Mutating a minibinder against a bacterial DNA-binding response regulator

An arginine stands out among the mostly aromatic and aliphatic side chains of this site on a bacterial DNA-binding response regulator. The starting design, a 79-residue helical minibinder, meets it with a salt bridge, backbone hydrogen bonds and nonpolar packing.

Target sequence: MQKKVKIVIVEDEPISTAYLKKLIRETEIEHEIVAELDSVSDSVLFFGSDTEYDIIFMDIHLGDGTCFEILNTIKISKPIIFCTTFDTYAIEAFNYNSIDYILKPAKLNDIEDALSKYYSIKKVEEESYAHRMGKMMDTIAPKSYKKRFLIRTENKLNLVDVHNICCIYSEDGHTHLVDKSGKEYVIDFTLEKLEELLNPEFFFRINRKLTLNIDEIKSVEDYPNNRLIVELEHPVDLELVVSRNRVKDFKNWLKGIL

Starting binder: SEKDRVTPLDRHLFFMIFLAVAENKGFTPQSVLDPENANRFLREIRRVEKEVGFTDKKIEVGMEMGKKFVEAMKKKARQ

Every structure and every verdict on binding here comes from computation, not measurement. Each round mutates the baseline, the best design so far. Mutated residues belong to the binder, and the partners they touch, including that arginine, R132, belong to the target.

1. R11S and L19Q alter helix 1, where R11 grazes target N97 and L19 rests against F82 and Y89. The variant scores below the baseline. S11 touches Y96 and S98, while Q19 shifts to I60 and F68. A polar amide probably suits the leucine's aromatic partners poorly, though either mutation could be responsible.

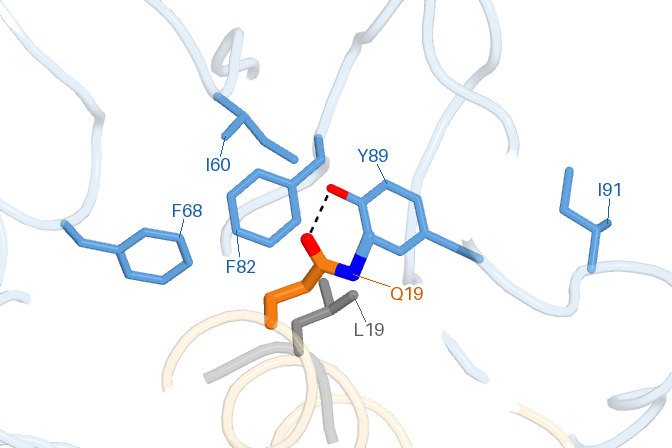
L19Q, with the old side chain in gray, the new one in orange, and target I60, F68, F82 and Y89 in blue. Here and below, any dashes link polar atoms that lie close in one sampled model; the discussion ignores those that don't recur across predictions.

2. E51Q and V52A lie in helix 3. E51 touches target T139, V52 lies against R132, K135 and M136, and both make backbone hydrogen bonds. The result is a predicted loss. Q51 keeps T139, but A52 scarcely reaches its neighbors, and both bonds vanish along with the salt bridge from binder D10 to R132. Valine's bulk may help hold the arginine in place.

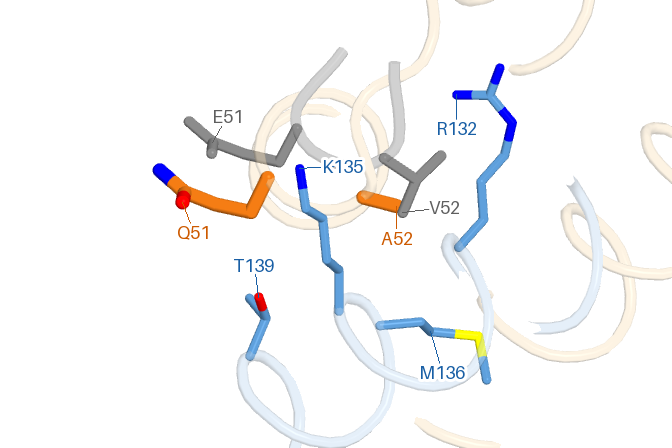
V52A and E51Q beside target R132, K135, M136 and T139.

3. L9R and L13F replace two helix 1 leucines: L9 sits among target P79, Y118, I121, E125 and Y129, and L13 meets Y129, R132 and M133. The pair is predicted to diminish binding. R9 forms a salt bridge with D100 but retains only Y129 of its old partners, F13 adds M136, and binder H12 loses its hydrogen bonds. The new charge pair apparently cannot repay these losses.

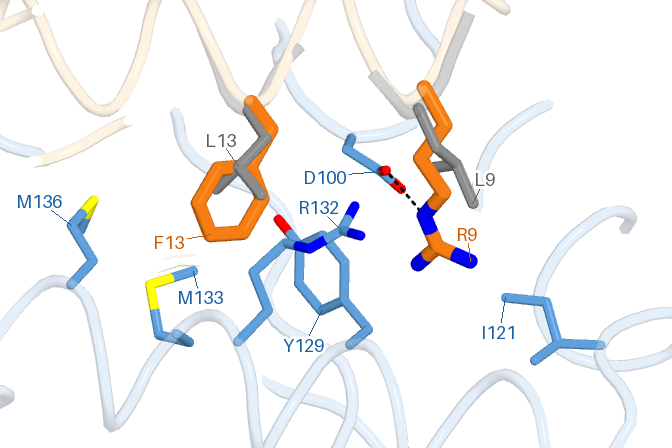
L9R and L13F near target D100, I121, Y129 and M136, with the old binder laid onto the new pose.

4. F15M and E23Q also fall in helix 1. F15 contacts target I91, F94 and Y101, while E23 touches F68 and hydrogen-bonds to Y89 and, through its backbone, K143. This design is predicted to bind more weakly. M15 keeps only F94 and Q23 only F68, so lost ring packing and lost hydrogen bonds are both plausible causes.

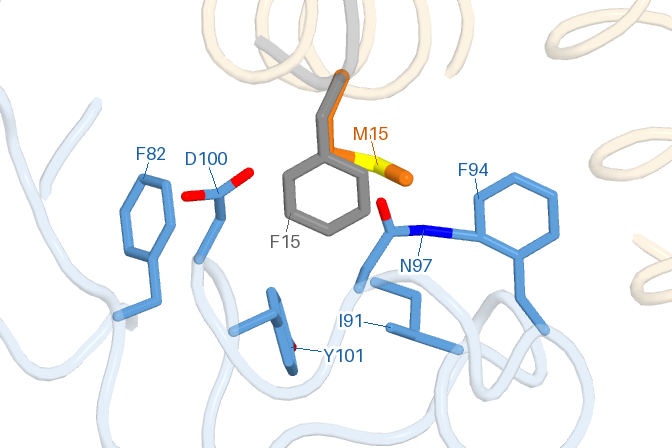
F15M among target F82, I91, F94 and Y101.

5. L13Y and V52F put rings at two positions that press against target R132. Together they are predicted to destabilize the complex. Y13 keeps the leucine's partners, F52 drops K135, and binder L9 parts from P79, E125 and Y129. The added bulk may nudge helix 1 out of its seat.

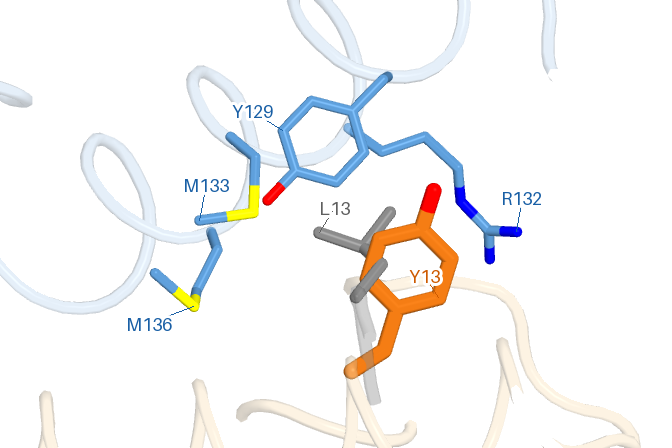
L13Y against target Y129, R132, M133 and M136.

6. P8Q and H12F sit early in helix 1. P8 touches target K117, while H12 nestles against P79, I80 and Y129, hydrogen-bonding to Y129 and the I80 backbone. A large predicted loss follows. The binder cannot be placed reliably, so no new contacts can be read. Phenylalanine cannot make histidine's hydrogen bonds, which is one possible cause, but removing the proline may matter too.

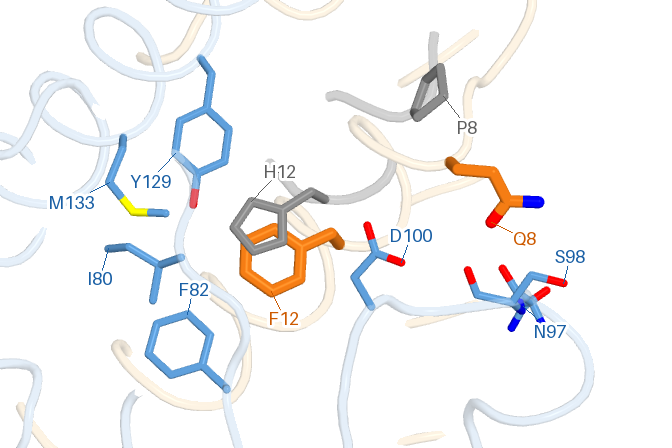
H12F and P8Q, with target I80, F82, D100 and Y129.

7. H12N and V21I change that same histidine and a helix 1 valine that touches target I140. The variant is predicted to bind more tightly, and both mutations enter the baseline. N12 preserves the hydrogen bonds to Y129 and the I80 backbone, and I21 still meets I140. A compact amide may fit this polar spot more easily, or isoleucine may cover I140 better.

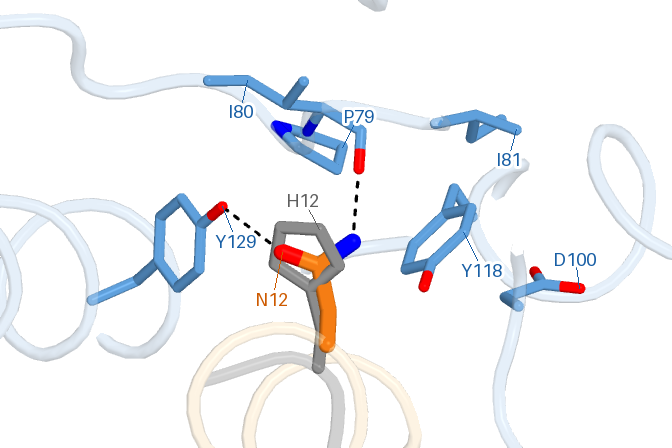
H12N beside target P79, I80, D100 and Y129.

8. R11K and I17A shorten two helix 1 side chains: R11 brushes target I99, and I17 leans on M136. Predicted binding is essentially unchanged, so the baseline stays. K11 skims D100 and A17 still reaches M136, although binder V52 and G53 lose their backbone bonds to R132. Neither original side chain appears essential.

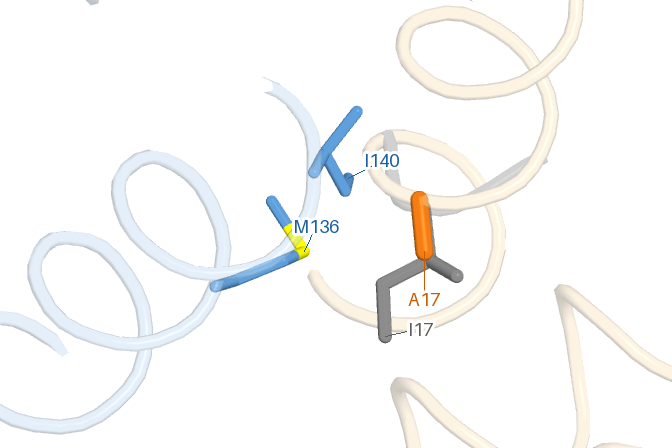
I17A next to target M136 and I140.

9. N24Y and E51V come next. N24, in helix 1, touches only target I140, while E51 meets T139 and makes a backbone bond to K135. The pair is predicted to boost binding and is carried forward. Y24 spreads across F68, M137, I140, A141 and P142, and V51 keeps T139 without the bond. Covering that nonpolar patch with a ring is an attractive explanation, but this round cannot apportion the credit.

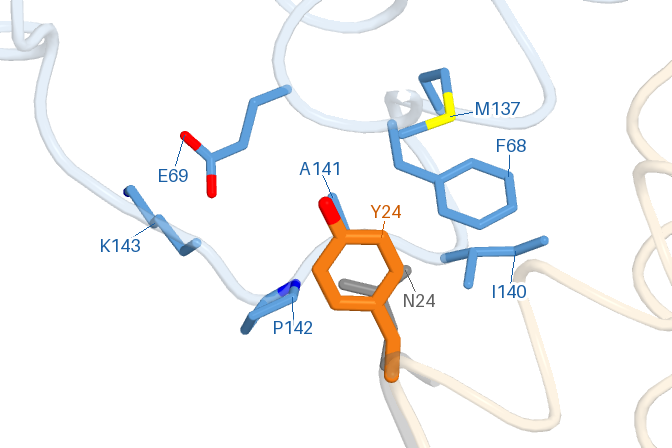
N24Y among target F68, M137, I140, A141 and P142.

10. A20M and Y24F enlarge a helix 1 alanine facing target F68, M136 and I140 and take the hydroxyl off the ring beside it. The design scores level with the baseline and is not adopted. M20 adds L71 and M137, and F24 keeps all the tyrosine's partners. The hydroxyl looks dispensable, and the extra contacts bring no evident benefit.

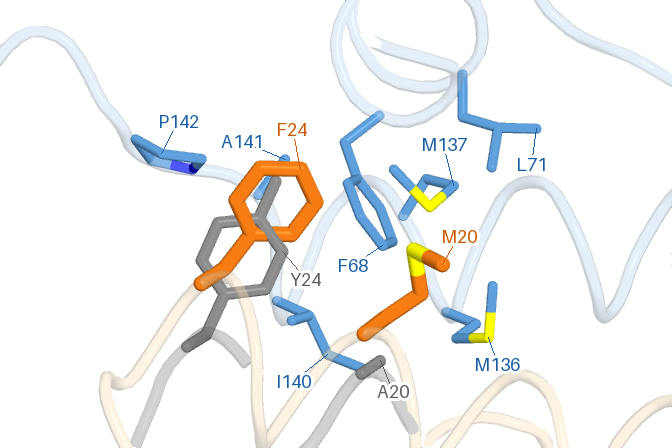
Y24F and A20M with target F68, L71, M137 and I140.

11. N12H and E23V replace two hydrogen-bonding residues: N12 now bonds to target D100, Y129 and the I80 backbone, and E23 to Y89. The variant scores below the baseline. H12 keeps the bonds to I80 and Y129 but merely touches D100, and V23 meets F68 and Y89 without a bond. Either missing polar link could account for the drop.

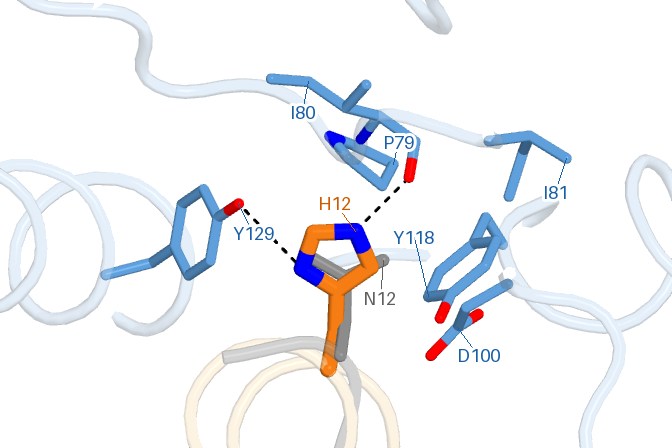
N12H near target I80, D100 and Y129.

12. F15K and V51E introduce charges where F15 lies among target F82, I91, F94 and Y101 and V51 touches T139. Weaker binding is predicted. K15 gains a hydrogen bond to S98 and a salt bridge to D100 but leaves F82 and I91, and binder K68 and A72 lose target F94. E51 regains its backbone bond to K135. The new polar links probably cannot replace a ring in this hydrophobic cluster.

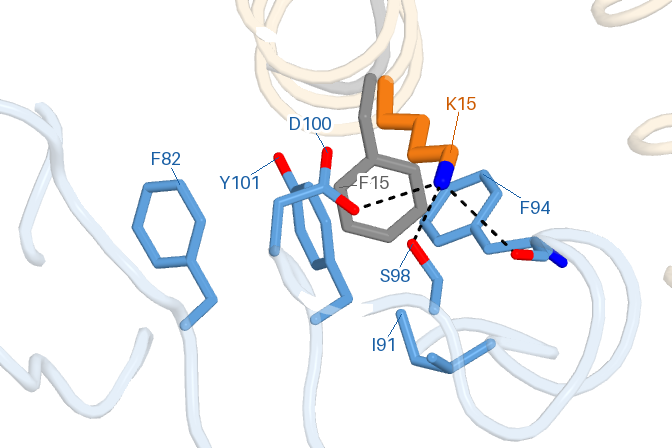
F15K among target F82, I91, F94, S98, D100 and Y101.

13. L13Y and F54L act on either helix or loop residues around target R132: L13 also touches Y129 and M133, while F54, in the loop, contacts the arginine alone. The design scores far below the baseline. L54 keeps its contact, and Y13 trades M133 for M136 and bonds to the R132 backbone. Binder V52 loses R132, and binder A20 loses M136. Tyrosine may again crowd its neighbors, though F54L could share the blame.

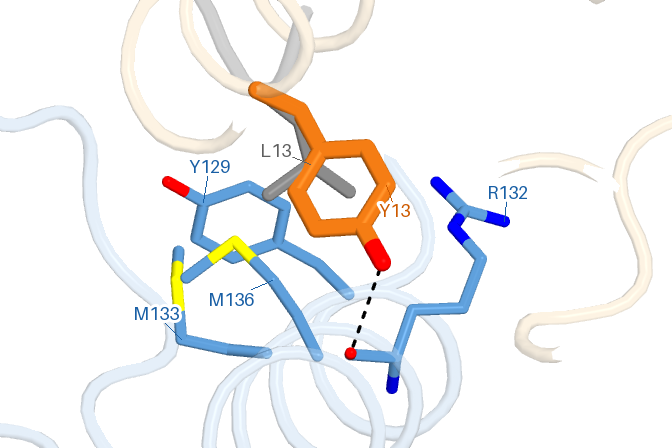
L13Y beside target Y129, R132, M133 and M136.

14. A20V and Y24F revisit the two residues that share target F68 and I140. Predicted binding holds steady, and the baseline is retained. V20 exchanges F68 for M137, while F24 keeps the whole patch and adds target N72. Once more the ring seems to matter more than its hydroxyl.

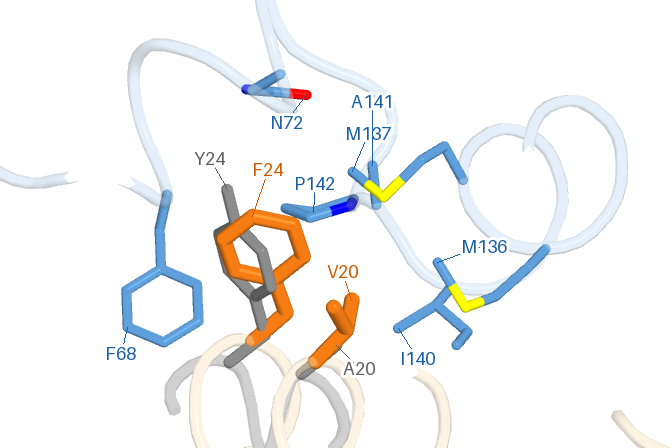
Y24F and A20V with target F68, N72, M137 and I140.

15. L9F and Y24N change the leucine lodged by target P79, Y118 and I121 and the tyrosine covering the patch around M137. The predicted loss is large. F9 keeps every partner and adds E126, whereas N24 reaches only I140. Uncovering the patch is the likeliest cause, in line with round 9, although F9 might also fit awkwardly.

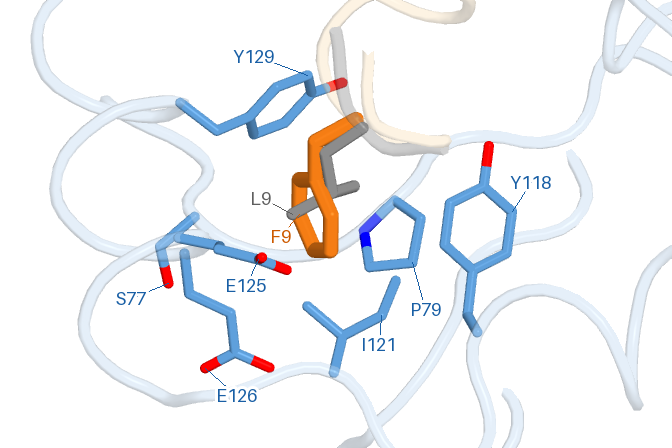
L9F among target P79, Y118, I121, E125, E126 and Y129.

16. A20I and V51K replace the alanine facing target F68, M136 and I140 and the valine on T139. They are predicted to destabilize the complex. I20 has the partners V20 had in round 14, K51 keeps T139, and binder V52 loses its backbone bond to R132. The contacts explain little, but a lysine near target K135 may be unwelcome.

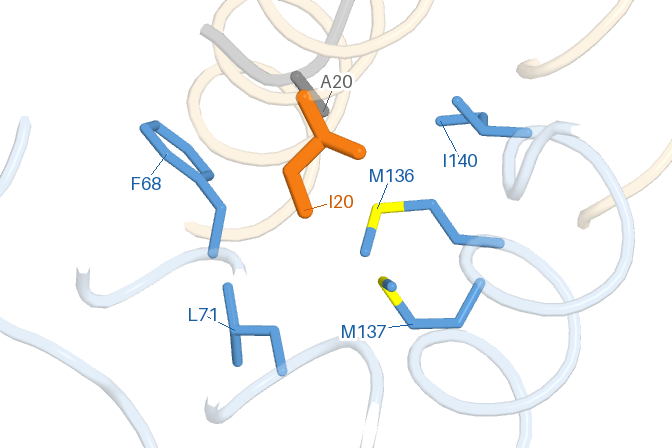
A20I near target F68, M136, M137 and I140.

17. V51A and G53E trim the valine on target T139 and add a side chain to a loop glycine whose backbone bonds to R132. The variant scores about the same as the baseline, which stands. Both contacts survive, and E53 adds a salt bridge to K135. That charge pair may be too exposed to add much, or the smaller A51 may offset it.

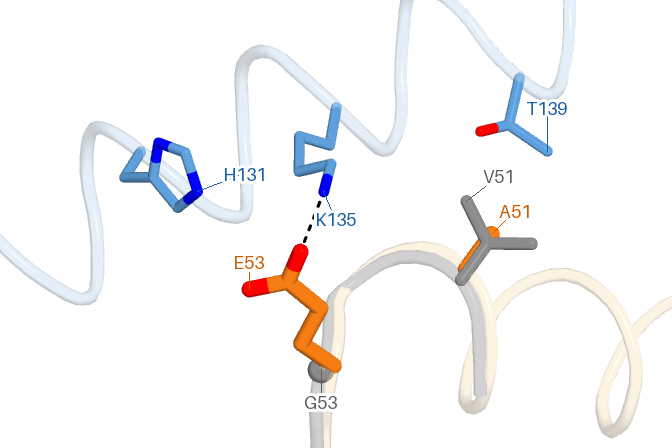
G53E and V51A beside target H131, K135 and T139.

The best design overall comes from round 9. It carries H12N, V21I, N24Y and E51V, has a confidently modelled interface, and is predicted to bind far more tightly than the start.

Final binder: SEKDRVTPLDRNLFFMIFLAIAEYKGFTPQSVLDPENANRFLREIRRVEKVVGFTDKKIEVGMEMGKKFVEAMKKKARQ

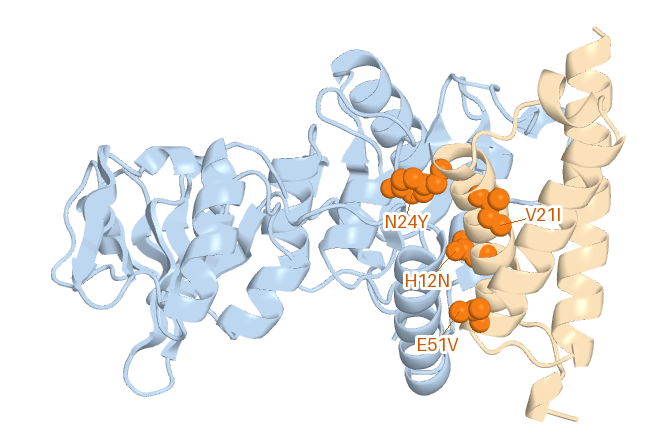
The final complex, with the target in pale blue, the binder in pale orange, and the side chains that differ from the start as orange spheres.

Because mutations come in pairs, preferences at single positions remain inferences. The predictions favor an interface carried by the binder's helix 1, with leucines at 9, 13 and 19, an aromatic ring at 15 against target F82, I91, F94 and Y101, and tyrosine or phenylalanine at 24 over target F68, M137 and I140. Among these hydrophobic anchors they favor well-placed hydrogen bonds, from asparagine at 12 to target I80, D100 and Y129, and from glutamate at 23 to target Y89. Binder D10, V52 and F54 surround target R132.

Binder positions 11, 17, 20 and 53 tolerate some change, and 51 appears to suit a small nonpolar residue. The predictions disfavor rings at 13, phenylalanine at 12, a much smaller or larger side chain at 52, and polar or charged replacements for the hydrophobic anchors, even when these bring a new salt bridge.